# Side-chain substitutions in a minibinder for a Perkinsus membrane protein

The target is membrane-associated progesterone receptor component 1 from Perkinsus olseni.

Target sequence: MSKDTSSRWTDAAAVVGGVLAAYFLYETYQDYRERRRQEEWERLVARMTIPARDGWTANELRVYDGSDNTPILIGVKDKVYNVWTKADLYGPGGGYHIFAGRDASRLLAKGILKDSEDNGEALTKQEMNQLDDWAQMFESKYPCVGTTAK

Starting binder: SIEELQKTHKEILKLFLEINNELEAMKDESSSEKERKEIEKMIKILDKAEIEYAFGYNAVMKVLLQ

Predicted starting complex, target first:
């Protein structure tokens, strides 16, 4: 009778210990997954961050079009923005990829998505106002990484 | 007036930014991978809507000022 009762308490202790161990392993795994995700995000941010500089040339911008997971740089007015977080829009295959790796000022000002639609004429006052609005939008959403070359 | 349309446009862009910032904050606070993926889908929809709105506004202004 006493051995039977003692065996039941030993079995109950083993079950409780097993449940606690499974709980701790689950919690440890969840913490590990979260730390890994944060570390991967931080490494991605570091790869995509570009020190600000002045005098970005067209040739220098052209390499930053999101191909091969590069940053995505877009020139708007006299400033350059890193839009890597919106690769779905501006990266390869995105509907607005035409802006990537270049000064997009004329396309944005004119509201066009093809260089062939640009008539080459000086921007009108309204087109300059629209470009200012685009510049404000980019400035509010994306890090500025410098200026375009004159 | 044209000036009122231009002012309203700037207010709309500001609202798009505010909604985007809130969705990004919700994504960063989420502990569920499923929830984060759903929020990312919403952000992508909003991103497309914002830029399409801005191009639509440009097209409207072009007609009004020709």
């Amino acid at each position: 009778m006493s051995k039977d009762t003692s065996s039941r308490w030993t079995d109950a202790a083993a079950v409780v210990g097993g449940v606690l161990a499974a709980y701790f392993l689950y919690e440890t795994y969840q913490d590990y997954r979260e730390r890994r995700r944060q570390e991967e995000w931080e490494r991605l941010v570091a790869r995509m961050t570009i020190p600000a500089r002045d005098g970005w040339t067209a040739n220098e911008l052209r390499v930053y079009d999101g191909s091969d997971n590069t940053p995505i740089l877009i020139g708007v007015k006299d400033k350059v923005y890193n839009v890597w977080t919106k690769a779905d829009l501006y990266g390869p295959g995105g509907g607005y990829h035409i802006f990537a790796g270049r000064d997009a000022s004329r396309l944005l000002a004119k509201g066009i998505l093809k260089d062939s639609e640009d008539n080459g004429e000086a921007l009108t006052k309204q087109e300059m106002n629209q470009l200012d609005d685009w510049a404000q939008m980019f400035e509010s959403k994306y890090p500025c990484v410098g200026t375009t070359a004159k | 007036s044209i000036e009122e349309l231009q002012k309203t446009h700037k207010e709309i862009l500001k609202l798009f930014l505010e909604i985007n910032n809130e969705l990004e904050a919700m994504k960063d606070e989420s502990s569920s991978e499923k929830e984060r993926k759903e929020i990312e889908k919403m952000i992508k929809i909003l991103d497309k809507a914002e830029i399409e709105y801005a191009f639509g506004y440009n097209a409207v202004m072009k007609v009004l000022l020709q």

All structures and binding effects described here are predicted by computation, and none has been measured.

## Lys27→Leu and Asn58→Gln

What happens when the binder gains a leucine and a longer amide? Lys27, in its first helix, has no lasting target contact. Asn58, in its second, hydrogen-bonds to the backbone of target Leu108 and rests against Gln130.

The pair ranks higher than the starting design and becomes the template, the best design so far, on which further substitutions are made. Gln58 keeps the old contacts and adds hydrogen bonds to the target's Ala109 backbone and Trp134, while Leu27 stays out of contact. Glutamine's extra reach is a plausible cause, though neither substitution is tested alone.

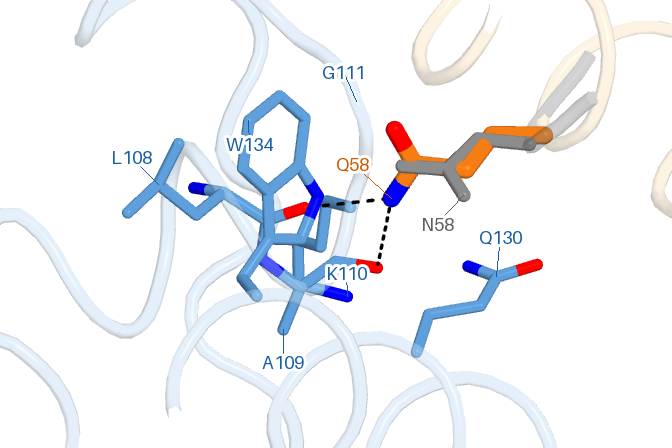
Asn58→Gln near target Leu108, Ala109, Gln130 and Trp134, with the old side chain gray, the new one orange and target residues blue. Here and below, any dashes link polar atoms that lie close in one sampled model; the description keeps to bonds found in a majority of the models.

## Asn20→Phe

What does an aromatic ring do in place of Asn20, a first-helix residue with no steady target contact?

The ranking is essentially unchanged, and the template stays. Phe20 lies against target Lys141, and binder Lys44 gains a salt bridge to target Asp88. Added contacts evidently need not improve a design.

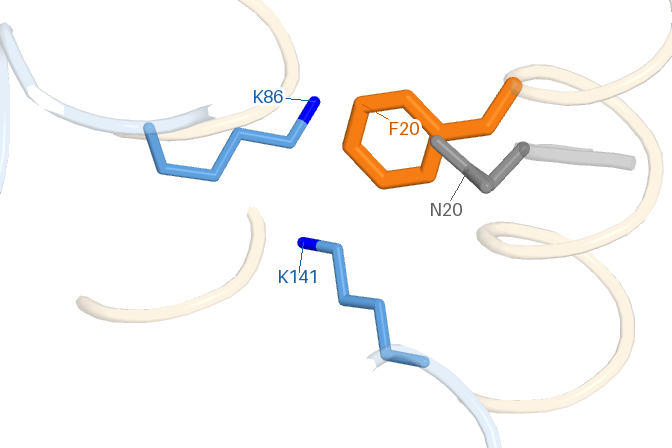
Asn20→Phe with target Lys86 and Lys141.

## Glu52→Tyr and Phe55→His

How does the second helix respond to new rings at these positions? Glu52 only grazes target Tyr96, whereas Phe55 nestles among target Tyr96, Phe99, Gly111, Leu113 and Trp134.

The calculation strongly disfavors the pair and yields no reliable placement of the binder. Polar histidine may suit this hydrophobic pocket poorly, but Tyr52 could also contribute.

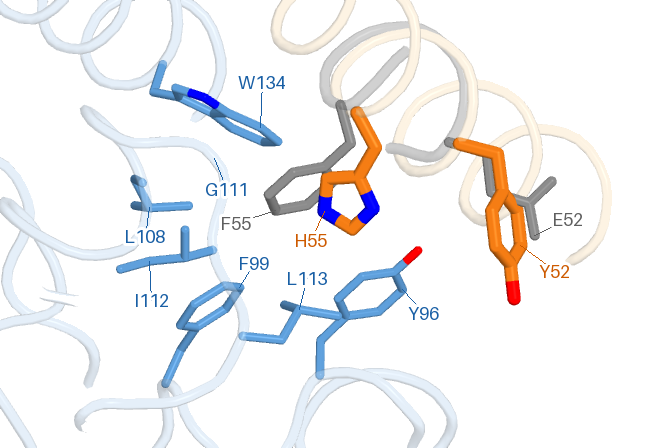
Phe55→His and Glu52→Tyr, laid onto the template's pose, near target Tyr96, Phe99, Leu113 and Trp134.

## Phe55→Trp

How does a larger ring fare in the aromatic-lined target pocket that holds Phe55?

It is expected to reduce affinity, so phenylalanine stays. Trp55 keeps the same neighbors and also reaches target Ile112. The contacts show no obvious fault, although the bulkier ring may fit less comfortably.

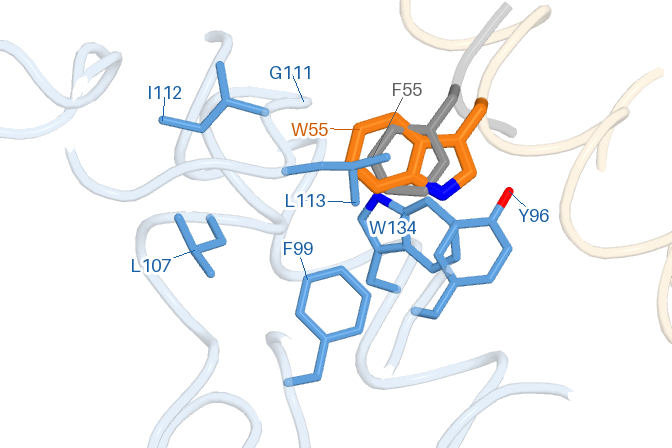
Phe55→Trp among target Tyr96, Phe99, Ile112, Leu113 and Trp134.

## Lys44→Met

What follows from removing the charge of Lys44, which lies against target Asp88 from the second helix?

The variant ranks lower than the template. Met44 still touches Asp88, but it probably makes a poor partner for a carboxylate, offering neither a positive charge nor a hydrogen-bond donor.

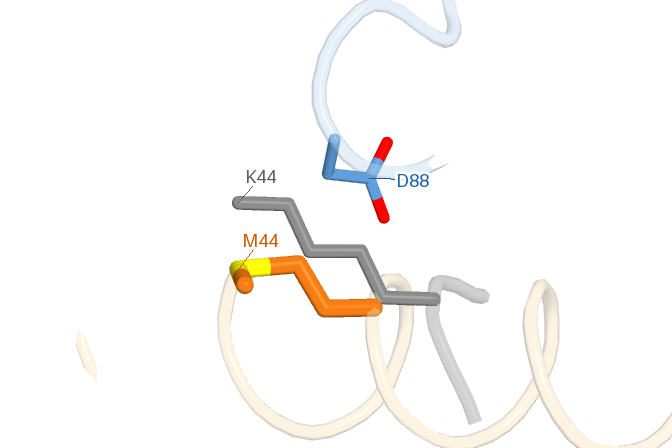
Lys44→Met beside target Asp88.

## Asp47→Phe and Phe55→Gln

What if one position turns aromatic while another turns polar? Asp47, in the second helix, forms salt bridges with target Lys86 and Lys141, and Phe55 fills the hydrophobic pocket.

This combination ranks far lower, and the complex cannot be modelled with confidence. Either substitution could be responsible, since one removes the charge facing the lysines and the other offers an amide to nonpolar surroundings.

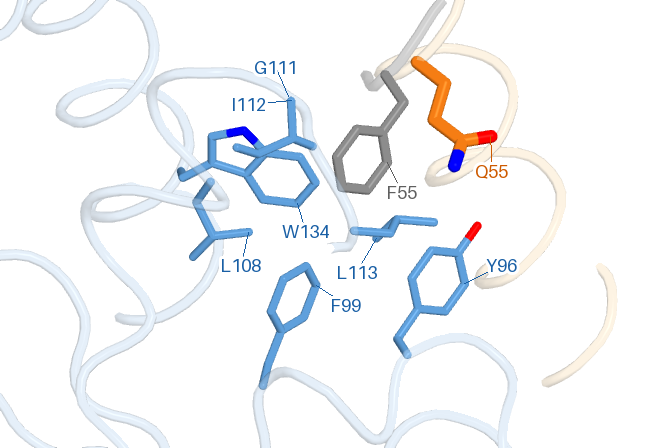
Phe55→Gln, laid onto the template's pose, near target Tyr96, Phe99, Leu113 and Trp134.

## Phe55→Trp and Gln58→Tyr

How do large aromatics behave a helical turn apart? Phe55 sits in the pocket, while Gln58 hydrogen-bonds to target Trp134 and the backbone of Leu108 and Ala109.

Together they are expected to reduce affinity sharply. Trp55 gains a hydrogen bond to target Tyr96, but Tyr58 merely leans on Gln130 and Trp134. Because Trp55 alone costs less, losing glutamine's hydrogen bonds probably deepens the penalty.

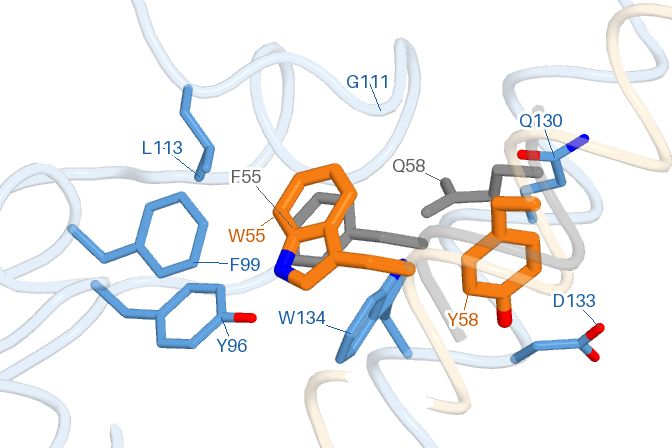
Phe55→Trp and Gln58→Tyr near target Tyr96, Phe99, Gln130 and Trp134.

## Glu33→Lys and Lys62→Arg

What comes of altering charged residues toward opposite ends of the second helix? Binder Glu33 forms a salt bridge with target Arg37, and Lys62 just brushes target Lys110.

The pair is disfavored by the calculation. Arg62 hydrogen-bonds to the target's Lys110 backbone and engages Gln126, but Lys33 finds no steady partner, and binder Arg36 loses its salt bridge to target Glu34. The lost charge pairs may outweigh the gains.

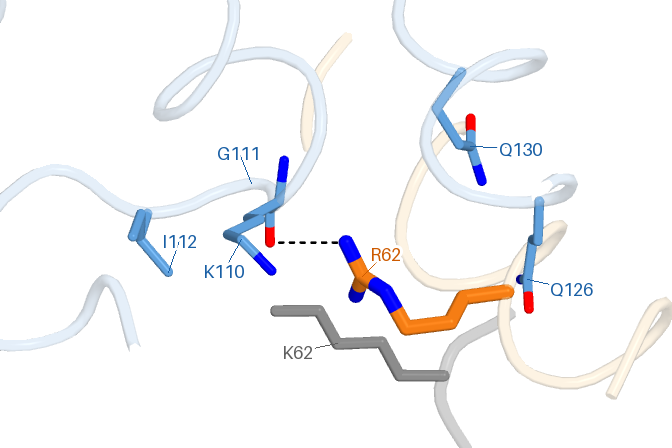
Lys62→Arg near target Lys110, Gln126 and Gln130.

## Tyr57→Glu

What does an acid do in place of Tyr57, which skims target Gln126 and Gln130 from the second helix?

The calculation shows no real preference, and tyrosine is retained. Glu57 makes only glancing contact with Gln130, suggesting that this peripheral position contributes little.

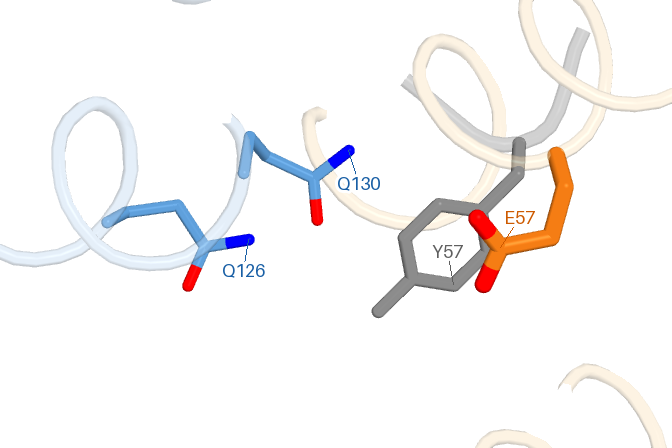
Tyr57→Glu with target Gln126 and Gln130.

## Phe55→Asp

How does the target respond to an acid where Phe55 meets its Tyr96, Phe99, Leu113 and Trp134?

Affinity is expected to fall steeply, and no dependable binding arrangement emerges. Aspartate would leave much of the pocket empty, and burying its charge would mean shedding water with little in return.

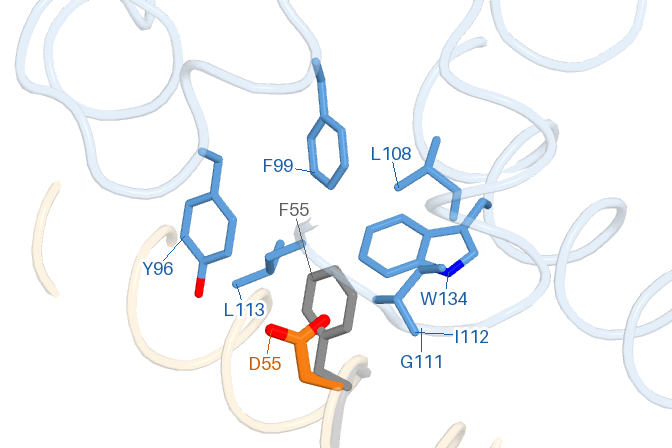
Phe55→Asp, laid onto the template's pose, near target Tyr96, Phe99, Leu113 and Trp134.

## Lys44→His

What changes when an imidazole ring replaces Lys44 against target Asp88?

The calculation favors it, and His44 joins the template. The ring hydrogen-bonds to Asp88 and also contacts target Leu89. Elsewhere, binder Tyr57 gains a hydrogen bond to target Gln126, and Gln58 loses the one to target Ala109. Histidine seems to serve both an acidic and a nonpolar neighbor, which methionine does not.

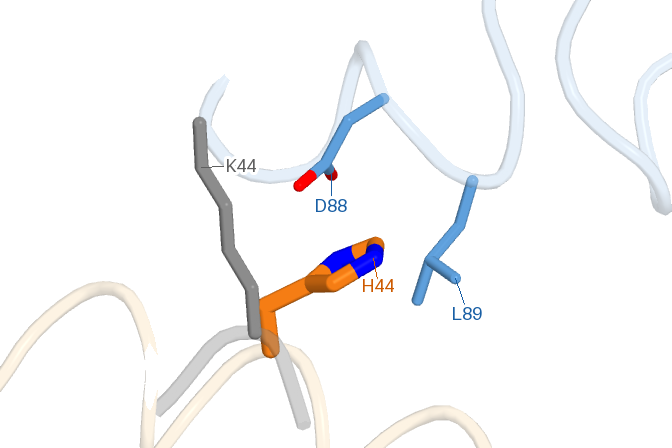
Lys44→His beside target Asp88 and Leu89.

## His9→Trp

What is the effect of enlarging His9, which hydrogen-bonds to target Asp133 from the first helix?

The design ranks much lower. Trp9 hardly reaches Asp133, and binder Gln6, Leu13 and Leu17 lose their respective contacts with target Gln126, Asp133 and Ser140. Despite some added packing along the second helix, the bulky ring appears to unseat the first.

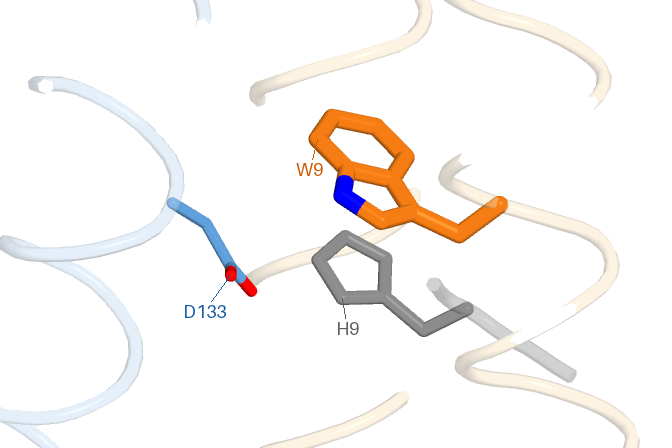
His9→Trp beside target Asp133.

## His44→Trp and Gln58→Tyr

What happens if both of these hydrogen-bonding residues grow larger? His44 engages target Asp88 and Leu89, and Gln58 bonds to target Trp134 and the Leu108 backbone.

The pair is heavily disfavored by the calculation. Trp44 touches Asp88 without a hydrogen bond and loses Leu89. Tyr58 trades glutamine's bonds for one to target Asp133. Both positions may need a precise polar fit, though their separate costs are unknown.

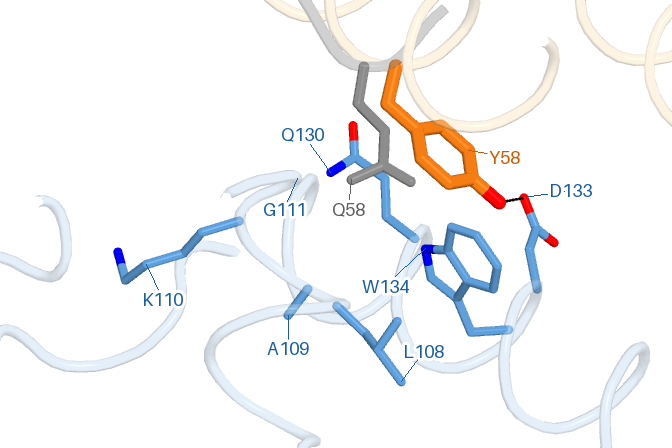
Gln58→Tyr near target Leu108, Gln130, Asp133 and Trp134.

## Glu50→Leu and Phe55→Ile

How do aliphatic side chains fare here? Glu50, in the second helix, rests on target Met137 and forms a salt bridge with Lys141, while Phe55 spans the pocket.

The variant ranks about level with the template and is not adopted. Within the pocket, Ile55 contacts only target Leu113. Leu50 lies against Met137 and Lys141, and binder Leu13, Leu17 and Ile51 gain contacts with target Met137, Lys141 and Tyr90, respectively. This extra hydrophobic packing may offset the emptier pocket.

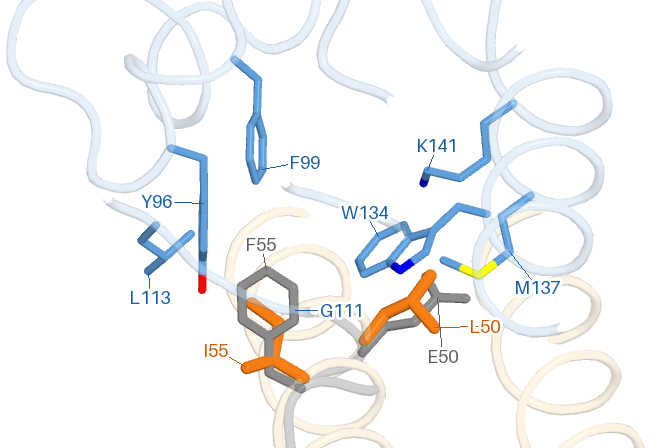
Phe55→Ile and Glu50→Leu near target Leu113, Trp134, Met137 and Lys141.

## Glu50→Gln and Glu52→His

What does replacing these binder acids do? Glu50 pairs with target Lys141 and touches Met137, while Glu52 sits at the fringe of target Tyr96.

A large reduction in affinity is expected. Gln50 keeps Met137 but exchanges the salt bridge for a hydrogen bond, and His52 remains marginal. Binder Leu17 also loses contact with target Ser140. Leu50 is tolerated in the previous step without that salt bridge, so the contacts do not fully explain this drop.

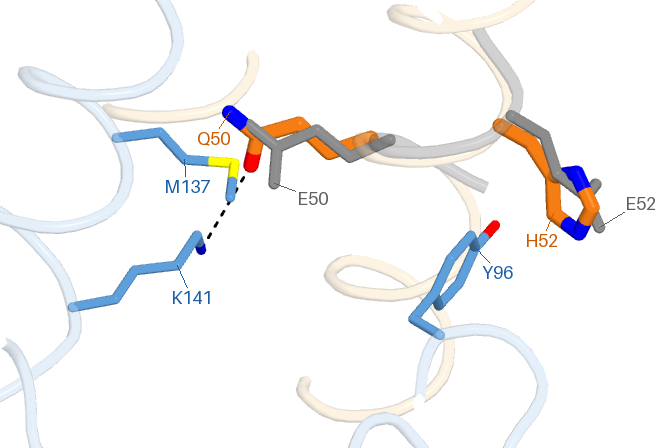
Glu50→Gln and Glu52→His with target Tyr96, Met137 and Lys141.

## Gln6→Leu and Asp47→Lys

What results from a nonpolar substitution combined with a charge reversal? Gln6, in the first helix, hydrogen-bonds to target Gln126. Asp47 touches target Leu89 and pairs with Lys86 and Lys141.

The calculation disfavors this strongly and gives no trustworthy model of the complex. Repulsion between Lys47 and the target lysines is a likely factor, although Leu6 also gives up the capacity to hydrogen-bond.

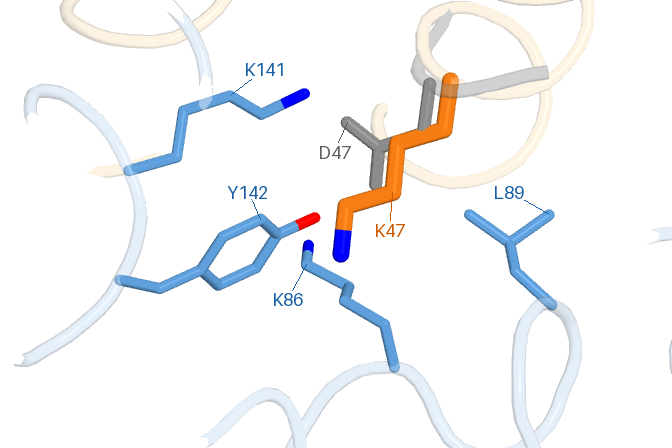
Asp47→Lys, laid onto the template's pose, near target Lys86, Leu89 and Lys141.

## Leu17→Ser

How does a small polar residue compare with Leu17, which rests on target Ser140 from the first helix?

Serine ranks far lower. It scarcely contacts Ser140, and binder His44 and Asp47 both lose contact with target Leu89. Those distant changes suggest that leucine may help hold the binder's helices in position.

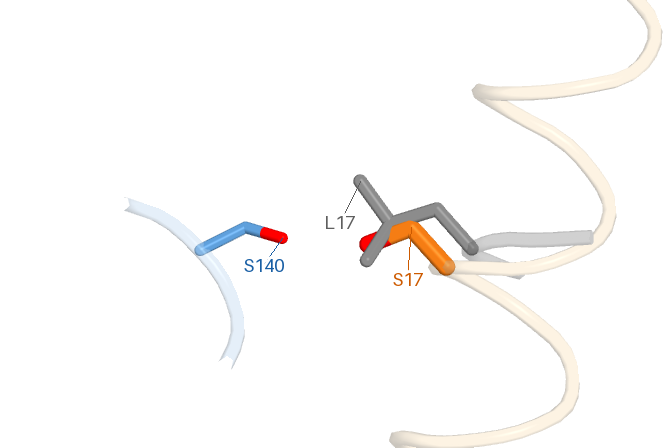
Leu17→Ser beside target Ser140.

## Phe55→Asn

What about a small, uncharged amide where Phe55 contacts the target's aromatic residues and Leu113?

Asparagine is strongly disfavored by the calculation, leaving the binder's position uncertain. Since it fares as poorly as aspartate, charge alone cannot be the explanation. The pocket seems to need a nonpolar occupant.

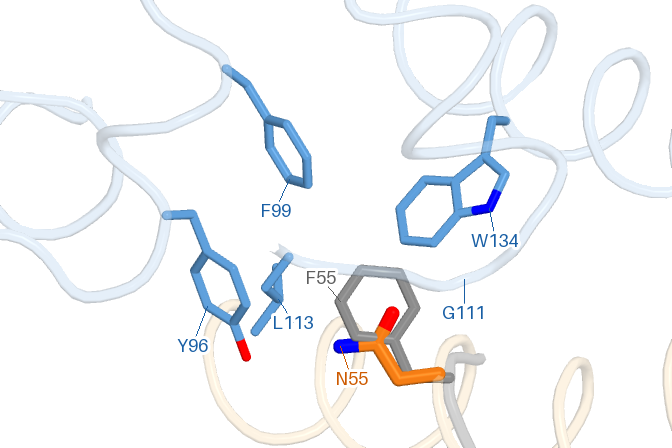
Phe55→Asn, laid onto the template's pose, near target Tyr96, Phe99, Leu113 and Trp134.

## Ala54→Met

What does a longer side chain do at Ala54, which touches target Trp134 from the second helix?

It is expected to enhance affinity and is carried forward. Met54 keeps Trp134 and extends to target Asp133, although binder Leu17 loses target Ser140 and Tyr57 loses its bond to target Gln126. The flexible chain probably covers surface that alanine leaves open.

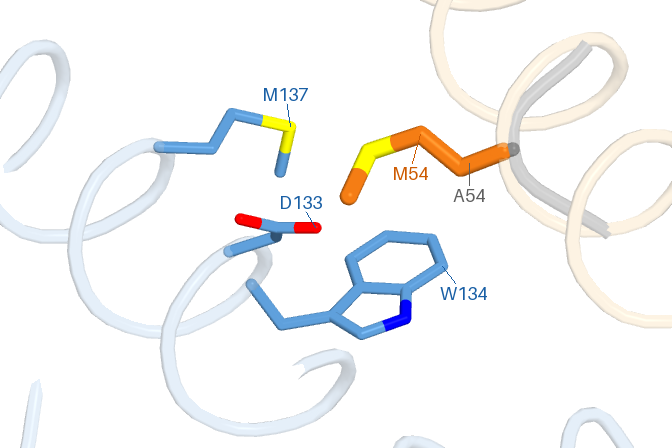
Ala54→Met near target Asp133, Trp134 and Met137.

## The resulting design and the target's preferences

The best design overall combines Lys27→Leu, Lys44→His, Ala54→Met and Asn58→Gln. It ranks far higher than the starting binder, and its interface is predicted with confidence.

Final binder: SIEELQKTHKEILKLFLEINNELEAMLDESSSEKERKEIEKMIHILDKAEIEYMFGYQAVMKVLLQ

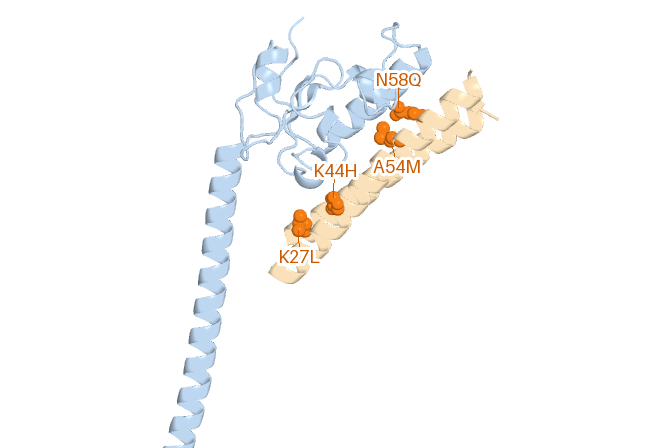
The whole final complex, with the target pale blue, the binder pale orange and side chains that differ from the start as orange spheres.

The predictions favor a hydrophobic center on the binder's second helix. Phe55 occupies the pocket formed by target Tyr96, Phe99, Gly111, Leu113 and Trp134, with Ile51 and Met54 covering Trp134 alongside it. Tryptophan at position 55 ranks lower, and isoleucine holds level in its only test, alongside Leu50.

Around that center, the calculation prefers well-matched polar groups: Gln58 for the target's Leu108 backbone and Trp134, His44 for target Asp88 and Leu89, and Asp47 for target Lys86 and Lys141. Support for positions 47 and 58 comes only from paired substitutions. On the first helix, it favors keeping His9 against target Asp133 and a leucine at position 17. Positions 20 and 57 appear more tolerant.

The predictions argue against polar residues at position 55, methionine at 44, tryptophan at 9, serine at 17 and probably tyrosine at 58. They also suggest avoiding positive charges that face the target's lysines or arginines.